# Nanobody changes at the interface with a single-stranded DNA-binding protein

The target was a single-stranded DNA-binding protein from the Cyanobacteriota/Melainabacteria group.

Target sequence: MANLNKIILVGNLTADPEMRFTVDGSAVTKYRLAVQRPPKSDGGESGVDFIPIVTFGRLAEISGEYLKKGKTVLVEGRIQVRSYTTTEGQSKWATEVIANVMRMLDKKGMEETPSGSEKATEAAGAGSAVDLDSEDALYDDIPF

Starting nanobody, numbered sequentially along the chain: EVQLVESGGGLVQAGGSLRLSCVASGIDLSKSYNAWYRQPPGNERDWVATIFRHRIWYADSVKGRFTVSRDNAKNTLYLQMNSLEPEDTATYYCWDRKAKIWGQGTLVTVSS

Folding the sequences together gives this model.
């Protein structure tokens, strides 16, 4: 049976990421990307989507270490929809992107010659394709 | 030979302060994520805070009241707890991610 669940996004972090650790010590990092909708053809206002991103393991560590509010990133992953029950007994739905690739894109606009950050200083491991699938099984146990 | 040893727990009145220490031997804390967890009586272990290099993350329930620091020369992790509340009563554990080890825990009791 053929299955495909893939999403690719470019956007800006709305805030610094939140990093948590499971009781087993695995890292989980969450952030939200602001992704502009296409401009309207007659010059009307375009909207913005705020997309929750979740990552696990080594990529979570890298994301929590290097990402900050306002950074421009490319994210690849899959969409996950999960249901949960509130303390009042209501069923709710959450849609998130489970990312397995992250790349920082705004280095050029941030780099100034005297600031000391050089081209060779691209964050080692940033955008590294760490496989997240083995760790997502415990995600629902984390109280965010 | 590798171990983490917590100390500094005790009984304190609400509104008070305590400073916990976690001394590591056989590992270098500066090479890893280090964290504080706590386990309230009869409840599951909760994450409190994590430090790696110059970044520190706190659980929302302790943000602004607790401060993590690390003295790399003494290979010691600290947790300064201010404005303590009865809900902070728990056994506090030190954790090192690289070695995947816990300390024995130190009990903090906050009386109202």
């Amino acid at each position: 049976m053929a299955n495909l669940n893939k999403i690719i996004l470019v956007g800006n972090l709305t805030a610094d990421p939140e990093m948590r650790f499971t009781v087993d010590g695995s890292a989980v990092t969450k952030y939200r990307l602001a992704v502009q909708r296409p401009p309207k053809s007659d010059g009307g206002e375009s909207g913005v989507d705020f997309i929750p991103i979740v990552t696990f393991g080594r990529l979570a560590e890298i994301s929590g270490e290097y990402l900050k509010k306002g950074k421009t990133v490319l994210v690849e992953g899959r969409i996950q929809v999960r249901s949960y029950t509130t303390t009042e007994g209501q069923s709710k739905w959450a849609t998130e992107v489970i990312a397995n690739v992250m790349r920082m894109l705004d280095k050029k606009g941030m780099e100034e010659t005297p600031s000391g950050s050089e081209k060779a200083t691209e964050a080692a491991g940033a955008g590294s394709a760490v496989d997240l699938d083995s760790e997502d099984a415990l995600y629902d146990d984390i109280p965010f | 030979e590798v171990q983490l040893v917590e100390s500094g727990g005790g009984l304190v009145q609400a509104g008070g302060s305590l400073r916990l220490s976690c001394v590591a031997s056989g590992i270098d804390l500066s090479k890893s994520y280090n964290a504080w967890y706590r386990q309230p009586p009869g409840n599951e272990r909760d994450w409190v805070a994590t430090i790696f290099r110059h970044r520190i993350w706190y659980a929302d329930s302790v943000k602004g009241r607790f401060t993590v620091s690390r003295d790399n020369a003494k290979n010691t992790l600290y947790l300064q707890m201010n404005s303590l509340e009865p809900e902070d009563t728990a056994t506090y554990y030190c954790w090192d991610r690289k070695a995947k080890i816990w300390g024995q825990g130190t009990l903090v009791t906050v009386s109202s």

All structures came from modelling, and their effects on binding were predicted rather than measured.

## Y33E/R55Y/W95Y

The Y33E/R55Y/W95Y mutant was expected to be a much weaker binder than the starting design, which served as the baseline. In the baseline, Tyr33 of CDR1 lay against target Met19 and Phe21 and hydrogen-bonded to Glu65. Arg55 of CDR2 bonded to the target backbone at Gly64 and Glu65, and Trp95 of CDR3 covered target Gly25. The mutant could not be placed reliably, perhaps partly because it brought a negative charge toward Glu65.

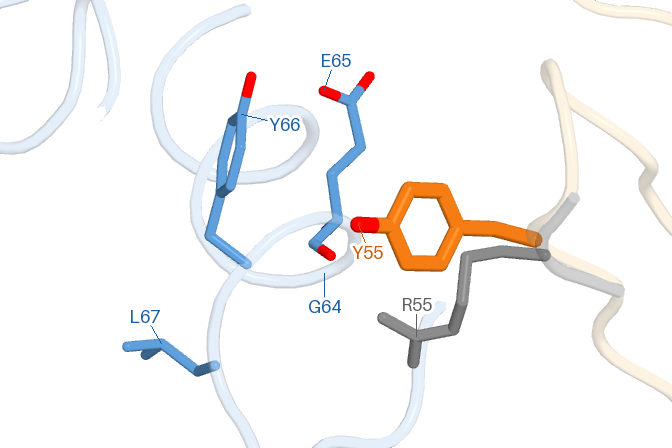
R55Y is overlaid on the baseline pose near target Gly64 and Glu65, with the old side chain gray, the new one orange and target residues blue. Throughout, dashed lines are the polar contacts of just the one model drawn; only those that persist from model to model count as bonds in the text.

## Y33F/R55K

Y33F/R55K left predicted binding about the same and was not kept. Binder Phe33 still packed against Met19 and Phe21 on the target strand and also touched Glu61, but without a hydroxyl it lost the hydrogen bond to Glu65. Binder Lys55 preserved the backbone hydrogen bonds of arginine. A new salt bridge from Arg53 in CDR2 to target Glu65 may have offset the loss.

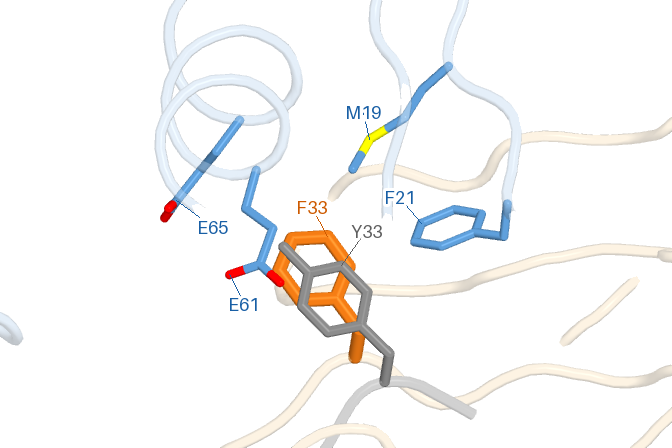
Y33F is shown with target Met19, Phe21, Glu61 and Glu65.

## T50V/R97S

A far weaker binder was expected from T50V/R97S. Thr50 in CDR2 and Arg97 in CDR3 had both touched target Phe21. The arginine had also formed a salt bridge with Glu61 on the target helix and a hydrogen bond to the Gly25 backbone. Serine is uncharged and probably too short to span these sites, although no dependable complex emerged and neither change was tested alone.

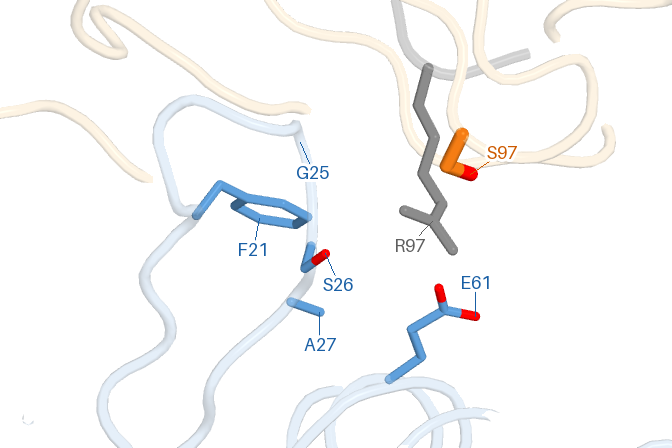
R97S is shown near target Phe21, Gly25 and Glu61.

## Y33F/R55K/R97K

The Y33F/R55K/R97K mutant was expected to bind about as well as the baseline, which stayed in place. Binder Lys97 gave up contact with target Phe21 but kept the Glu61 salt bridge and Gly25 hydrogen bond, suggesting that another long, positive side chain could serve here. Binder Phe33 again lay on the strand, Lys55 bonded to the backbone of target Gly64 and Leu67, and binder Arg53 paired with Glu65.

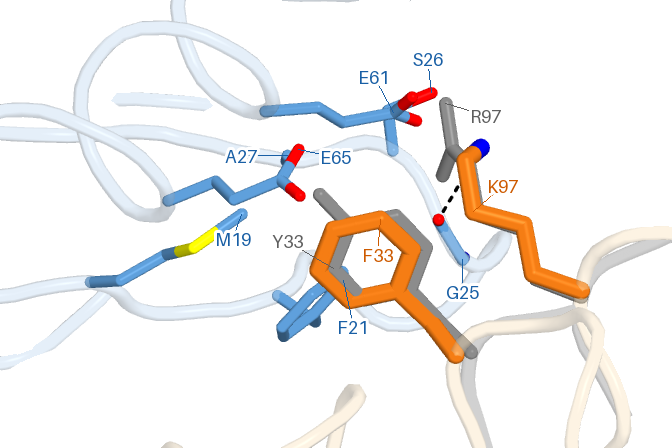
Y33F and R97K appear with target Met19, Phe21, Gly25 and Glu61.

## Y33H/W57L/W95H

With Y33H/W57L/W95H, the nanobody was expected to be a much weaker binder. Trp57 in CDR2 had rested against target Met19 and Gly64, linking strand and helix, while binder Tyr33 and Trp95 also covered parts of the strand. Each replacement was smaller, so lost packing surface may explain why the mutant found no well-defined position.

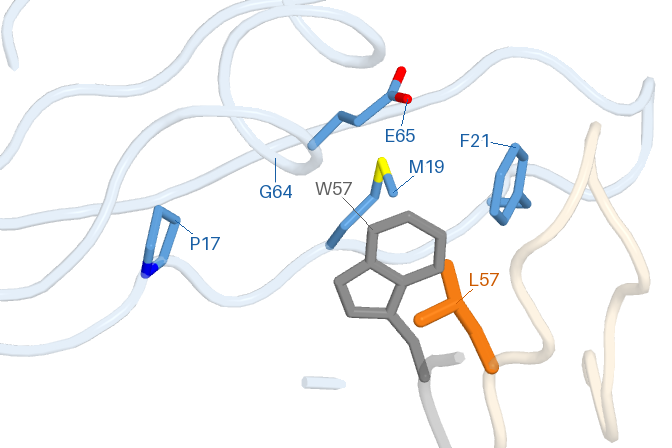
W57L is shown beside target Pro17, Met19, Phe21 and Gly64.

## F52R/W57Y

F52R/W57Y was predicted to make a far weaker binder. Phe52 in CDR2 had leaned on target Glu65, and binder Trp57 on Met19 and Gly64. Arginine might in principle have paired with the glutamate, but no trustworthy arrangement was obtained. The old contacts did not reveal which change was responsible.

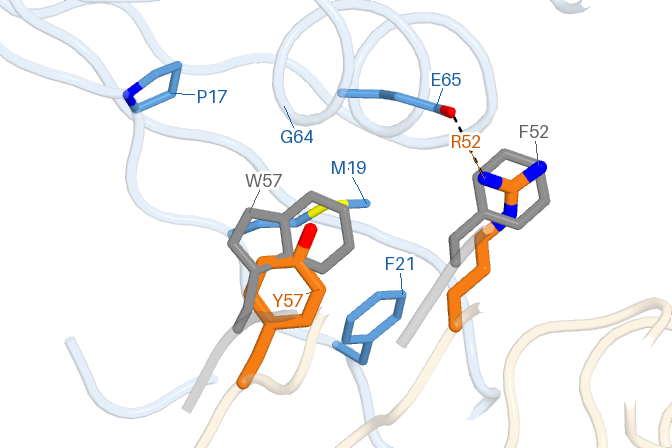
W57Y and F52R appear near target Met19, Gly64 and Glu65.

## Y33R/R55L/W57N

The expectation for Y33R/R55L/W57N was a much weaker binder. The changes removed the binder's aromatic rings at positions 33 and 57, both of which had touched target Met19. Leucine also lacks the donor groups with which binder Arg55 had engaged the helix backbone. These combined losses plausibly left the mutant without a settled orientation.

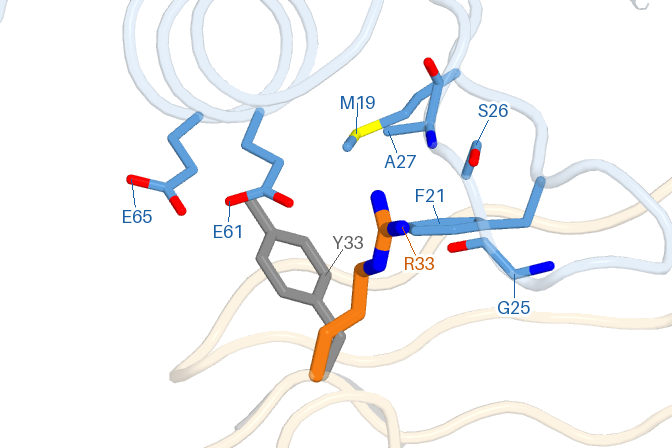
Y33R is overlaid on the baseline pose near target Met19, Phe21, Glu61 and Glu65.

## F52M/R55K

The F52M/R55K mutant was expected to be a much stronger binder and became the baseline. Where binder Phe52 had touched only target Glu65, Met52 also reached Met19 and Glu61. Binder Lys55 bonded to the backbone of target Gly64 and Leu67.

The nanobody shifted, bringing framework Tyr37 against target Val23 and into a hydrogen bond with the Gly25 backbone, while the backbone of binder His54 bonded to Glu65. In exchange, binder Tyr33 left Met19 and Phe21, and binder Arg97 lost its bond to Gly25. Flexible methionine may have fitted better between strand and helix than a rigid ring, but neither change was isolated.

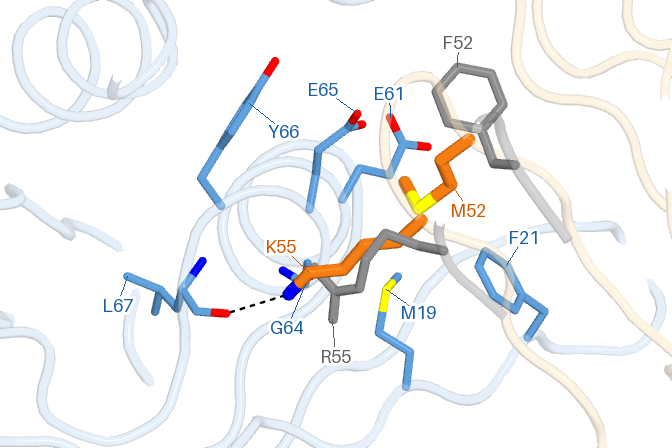
R55K and F52M are shown with target Met19, Glu61, Gly64, Glu65 and Leu67.

## W95D

W95D alone was expected to yield a far weaker binder than the new baseline. Binder Trp95 had covered target Gly25, whereas Asp95 made no lasting contact. The nanobody moved, and its Tyr37 lost both the packing against target Val23 and the backbone bonds to Thr22 and Gly25. Glycine leaves its backbone open to a broad ring, so tryptophan probably helped seat this side of the interface.

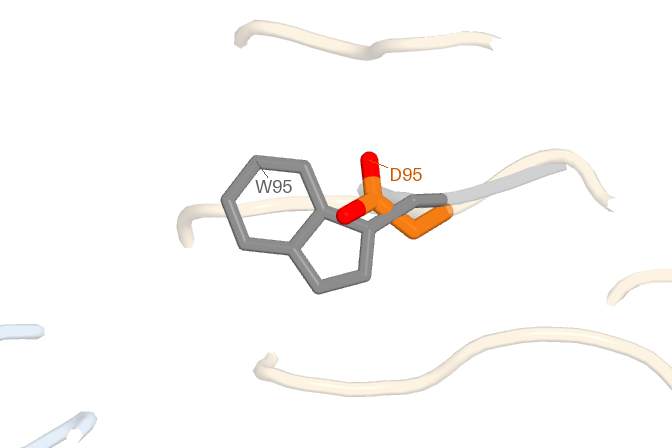
W95D is shown with the baseline binder overlaid on the mutant pose and no target residue near enough to draw.

## T50Y/K55Y/R97M

For T50Y/K55Y/R97M, the prediction was a much weaker binder. Methionine could not replace the salt bridge between binder Arg97 and target Glu61. Bulky tyrosines also replaced binder Thr50, next to target Phe21, and binder Lys55, which had bonded to the Gly64 and Leu67 backbone. Crowding and lost positive charge were both plausible causes, but the mutant's placement was too uncertain to tell.

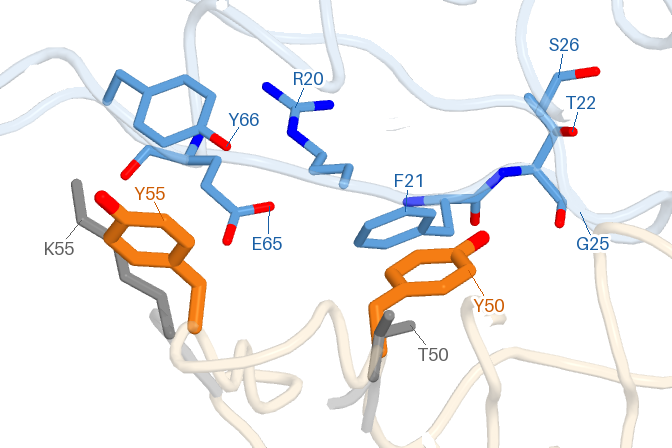
K55Y and T50Y are overlaid on the baseline pose near target Arg20, Phe21, Glu65 and Tyr66.

## Y33F/M52K/R97E

Y33F/M52K/R97E was expected to be a weaker binder. In a shifted complex, binder Phe33 reached target Met19 and Phe21, while binder Lys52 traded packing against Met19 and Glu61 for a salt bridge with Glu65. Binder Glu97 put a negative charge beside target Glu61, and the hydrogen bonds from binder His54 to Glu65 and binder Lys55 to Leu67 disappeared. The repulsion and lost contacts apparently outweighed the gains.

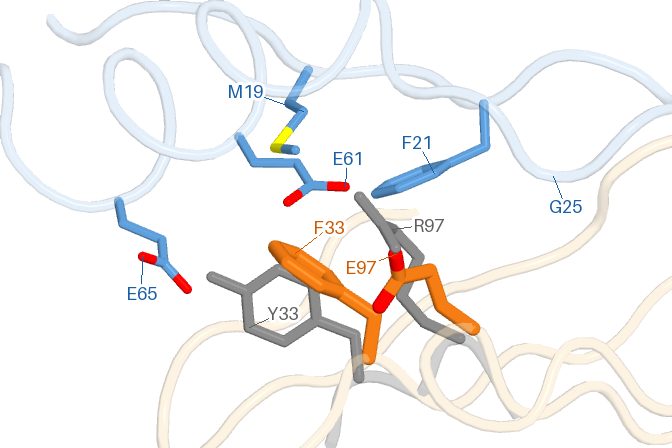
Y33F and R97E appear near target Met19, Phe21 and Glu61, with the baseline binder overlaid on the mutant pose.

## W57Y

A stronger binder was expected from W57Y, and the change was carried forward. Binder Trp57 had spread across target Pro17, Glu18, Met19, Phe21 and Gly64. Tyr57 packed only against Met19 and Gly64 but added a hydrogen bond to the Gly64 backbone, which seemed worth more than the wider coverage. The earlier result for F52R/W57Y may therefore have reflected Arg52 or the different baseline.

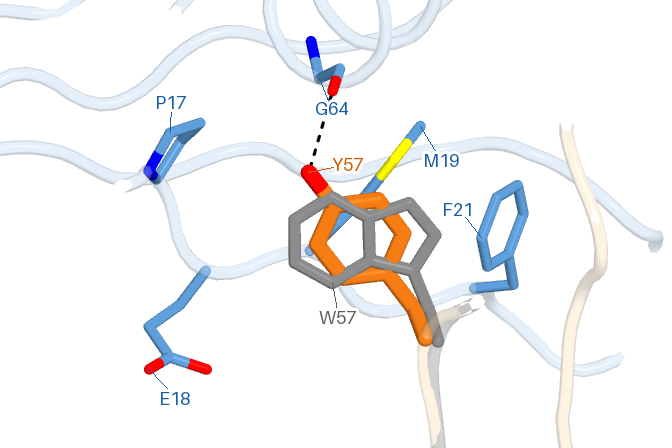
W57Y is shown with target Pro17, Glu18, Met19, Phe21 and Gly64.

## K55E

The K55E mutant was expected to be a far weaker binder. Binder Lys55 had donated hydrogen bonds to the backbone of target Gly64 and Leu67 while lying against Glu65. Glutamate cannot donate such bonds and would probably be repelled by both the carbonyl oxygens and the acidic side chain. Consistent with this, no convincing complex was modelled.

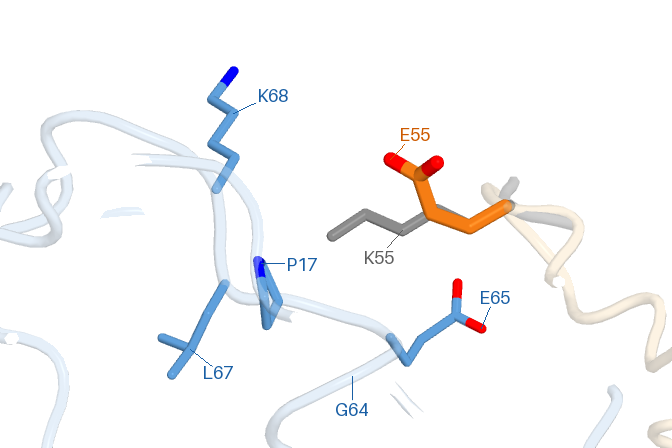
K55E is overlaid on the baseline pose near target Gly64, Glu65, Leu67 and Lys68.

## K31A/Y33I/Y57D

Combining K31A/Y33I/Y57D was predicted to give a much weaker binder. Lys31 in CDR1 had met the target's terminal Phe144 through a bond between backbones, which alanine could in principle retain. Binder Tyr33 had contacted target Glu61, Glu65 and Phe144, and binder Tyr57 had engaged Met19 and Gly64. Losing these rings and their hydroxyls offered a likely explanation, though the mutant's geometry remained unresolved.

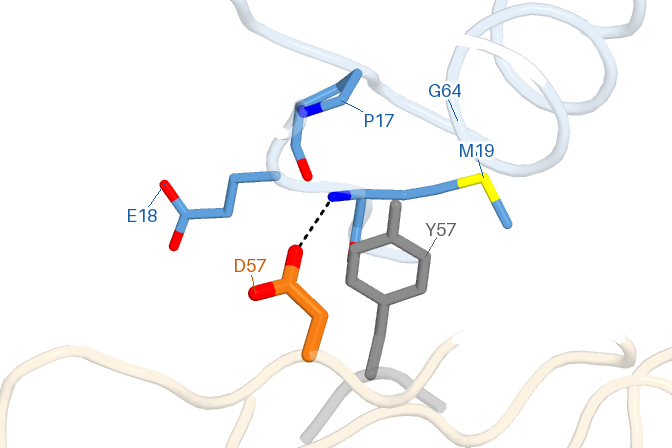
Y57D is shown near target Pro17, Glu18, Met19 and Gly64.

## N34Q/R53Y/K55R

With N34Q/R53Y/K55R, the nanobody was expected to be a stronger binder, and this mutant became the baseline. Binder Tyr53 kept the hydrogen bond from its backbone to target Glu65 and added packing against that residue. The restored Arg55 bonded to the target backbone at Glu65 as well as Gly64 and Leu67.

As the complex shifted, binder Tyr33 regained target Phe21 and hydrogen-bonded to Glu61. Position 34 in CDR1 made no persistent target contact before or after. The gain belonged to the changes together, since none was tested separately.

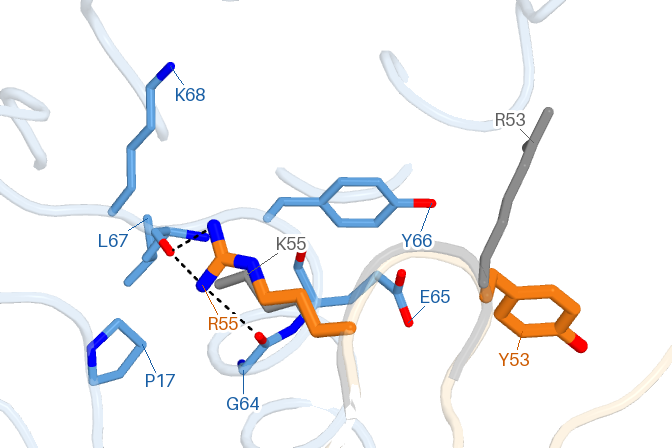
K55R and R53Y appear near target Gly64, Glu65 and Leu67, with the earlier binder overlaid on the mutant pose.

## Y33F/M52H/Y53H

A much weaker binder was expected from Y33F/M52H/Y53H. Phenylalanine removed the hydroxyl that linked binder Tyr33 to target Glu61. Histidines replaced binder Met52, which had packed against Met19 and Glu61, and binder Tyr53, which had rested on Glu65. Y33F had been tolerated in earlier combinations, casting some suspicion on the polar histidines, but there was no reliable structure to confirm this.

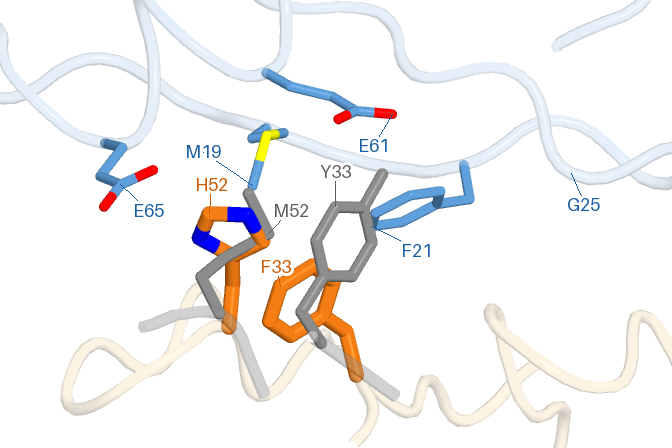
M52H and Y33F are shown with target Met19, Phe21, Glu61 and Glu65.

## M52K/R55K/Y57W

The M52K/R55K/Y57W mutant was expected to be a far weaker binder. Binder Lys52 and Lys55 formed salt bridges with target Glu61 and Glu65, respectively, but position 52 lost its packing against Met19, and positions 55 and 57 lost their bonds to the target backbone. In the displaced binder, Trp57 lay on target Met19, Phe21 and Glu61 and Trp95 touched target Asp24, while Tyr33 lost Phe21 and Glu61. Extra charge pairs seemed a poor substitute for the previous fit.

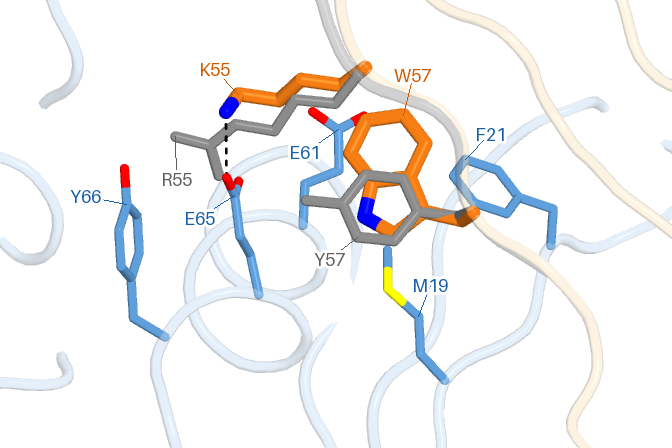
R55K and Y57W appear near target Met19, Phe21, Glu61 and Glu65, with the baseline binder overlaid on the mutant pose.

## Y33K/M52V/R97H

Y33K/M52V/R97H was predicted to produce a much weaker binder. The nanobody lost the Tyr33 ring that had met target Phe21 and Glu61, and its Val52 was probably too short to span Met19 and Glu61. Histidine, mostly uncharged at neutral pH, was unlikely to sustain the salt bridge from binder position 97 to Glu61. These remained inferences, as the mutant could not be positioned with confidence.

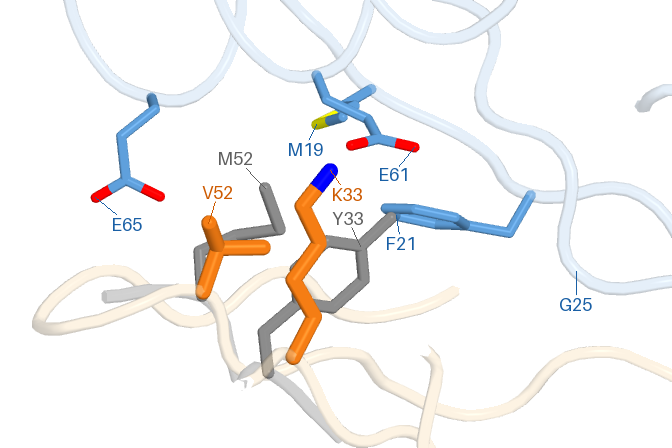
M52V and Y33K are overlaid on the baseline pose near target Met19, Phe21 and Glu61.

## The resulting design and the target's preferences

The best design overall was the N34Q/R53Y/K55R mutant, which differed from the start by N34Q/F52M/R53Y/W57Y because position 55 had returned to arginine. It was expected to be a much stronger binder than the starting nanobody, and its interface was modelled with confidence.

Final sequence: EVQLVESGGGLVQAGGSLRLSCVASGIDLSKSYQAWYRQPPGNERDWVATIMYHRIYYADSVKGRFTVSRDNAKNTLYLQMNSLEPEDTATYYCWDRKAKIWGQGTLVTVSS

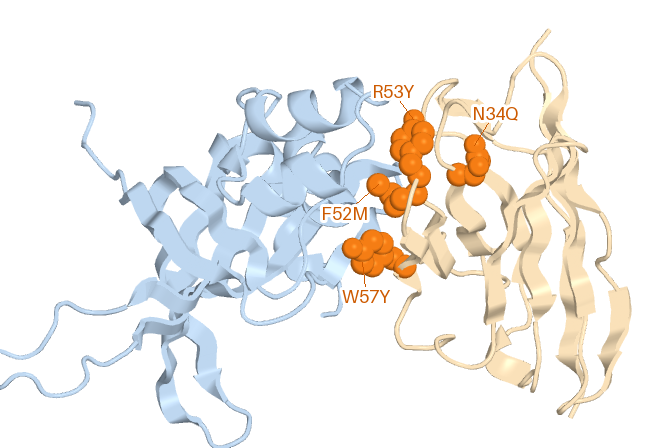
The whole final complex is shown with the target pale blue, the binder pale orange and side chains that differ from the start as orange spheres.

The predictions favored a binder that joined the target's hydrophobic strand residues, Met19 and Phe21, to the acidic helix bearing Glu61 and Glu65. CDR2 carried much of this interface. The preferred combination had flexible, nonpolar methionine at 52, tyrosine at 53 against Glu65, and a positive hydrogen-bond donor, arginine or lysine, at 55 facing the target backbone from Gly64 to Leu67. Tyrosine at 57 supplied both a ring for Met19 and a hydroxyl for Gly64.

Elsewhere on the binder, the predictions favored an aromatic ring at 33, tryptophan at 95 over target Gly25, and a long, positive side chain at 97 for target Glu61. Binder Tyr37, Trp47 and Thr50 lined the target from Arg20 to Gly25, and binder Asp60 paired with Arg20, although their individual contributions were not tested.

The clearest changes to avoid were acidic residues at binder positions 55 and 95, each of which sharply weakened predicted binding on its own. Combinations that removed the ring at 33 or 57, removed the positive charge at 97, or put a basic residue at 52 were also disfavored. New salt bridges did not rescue mutants that gave up close packing and backbone hydrogen bonds.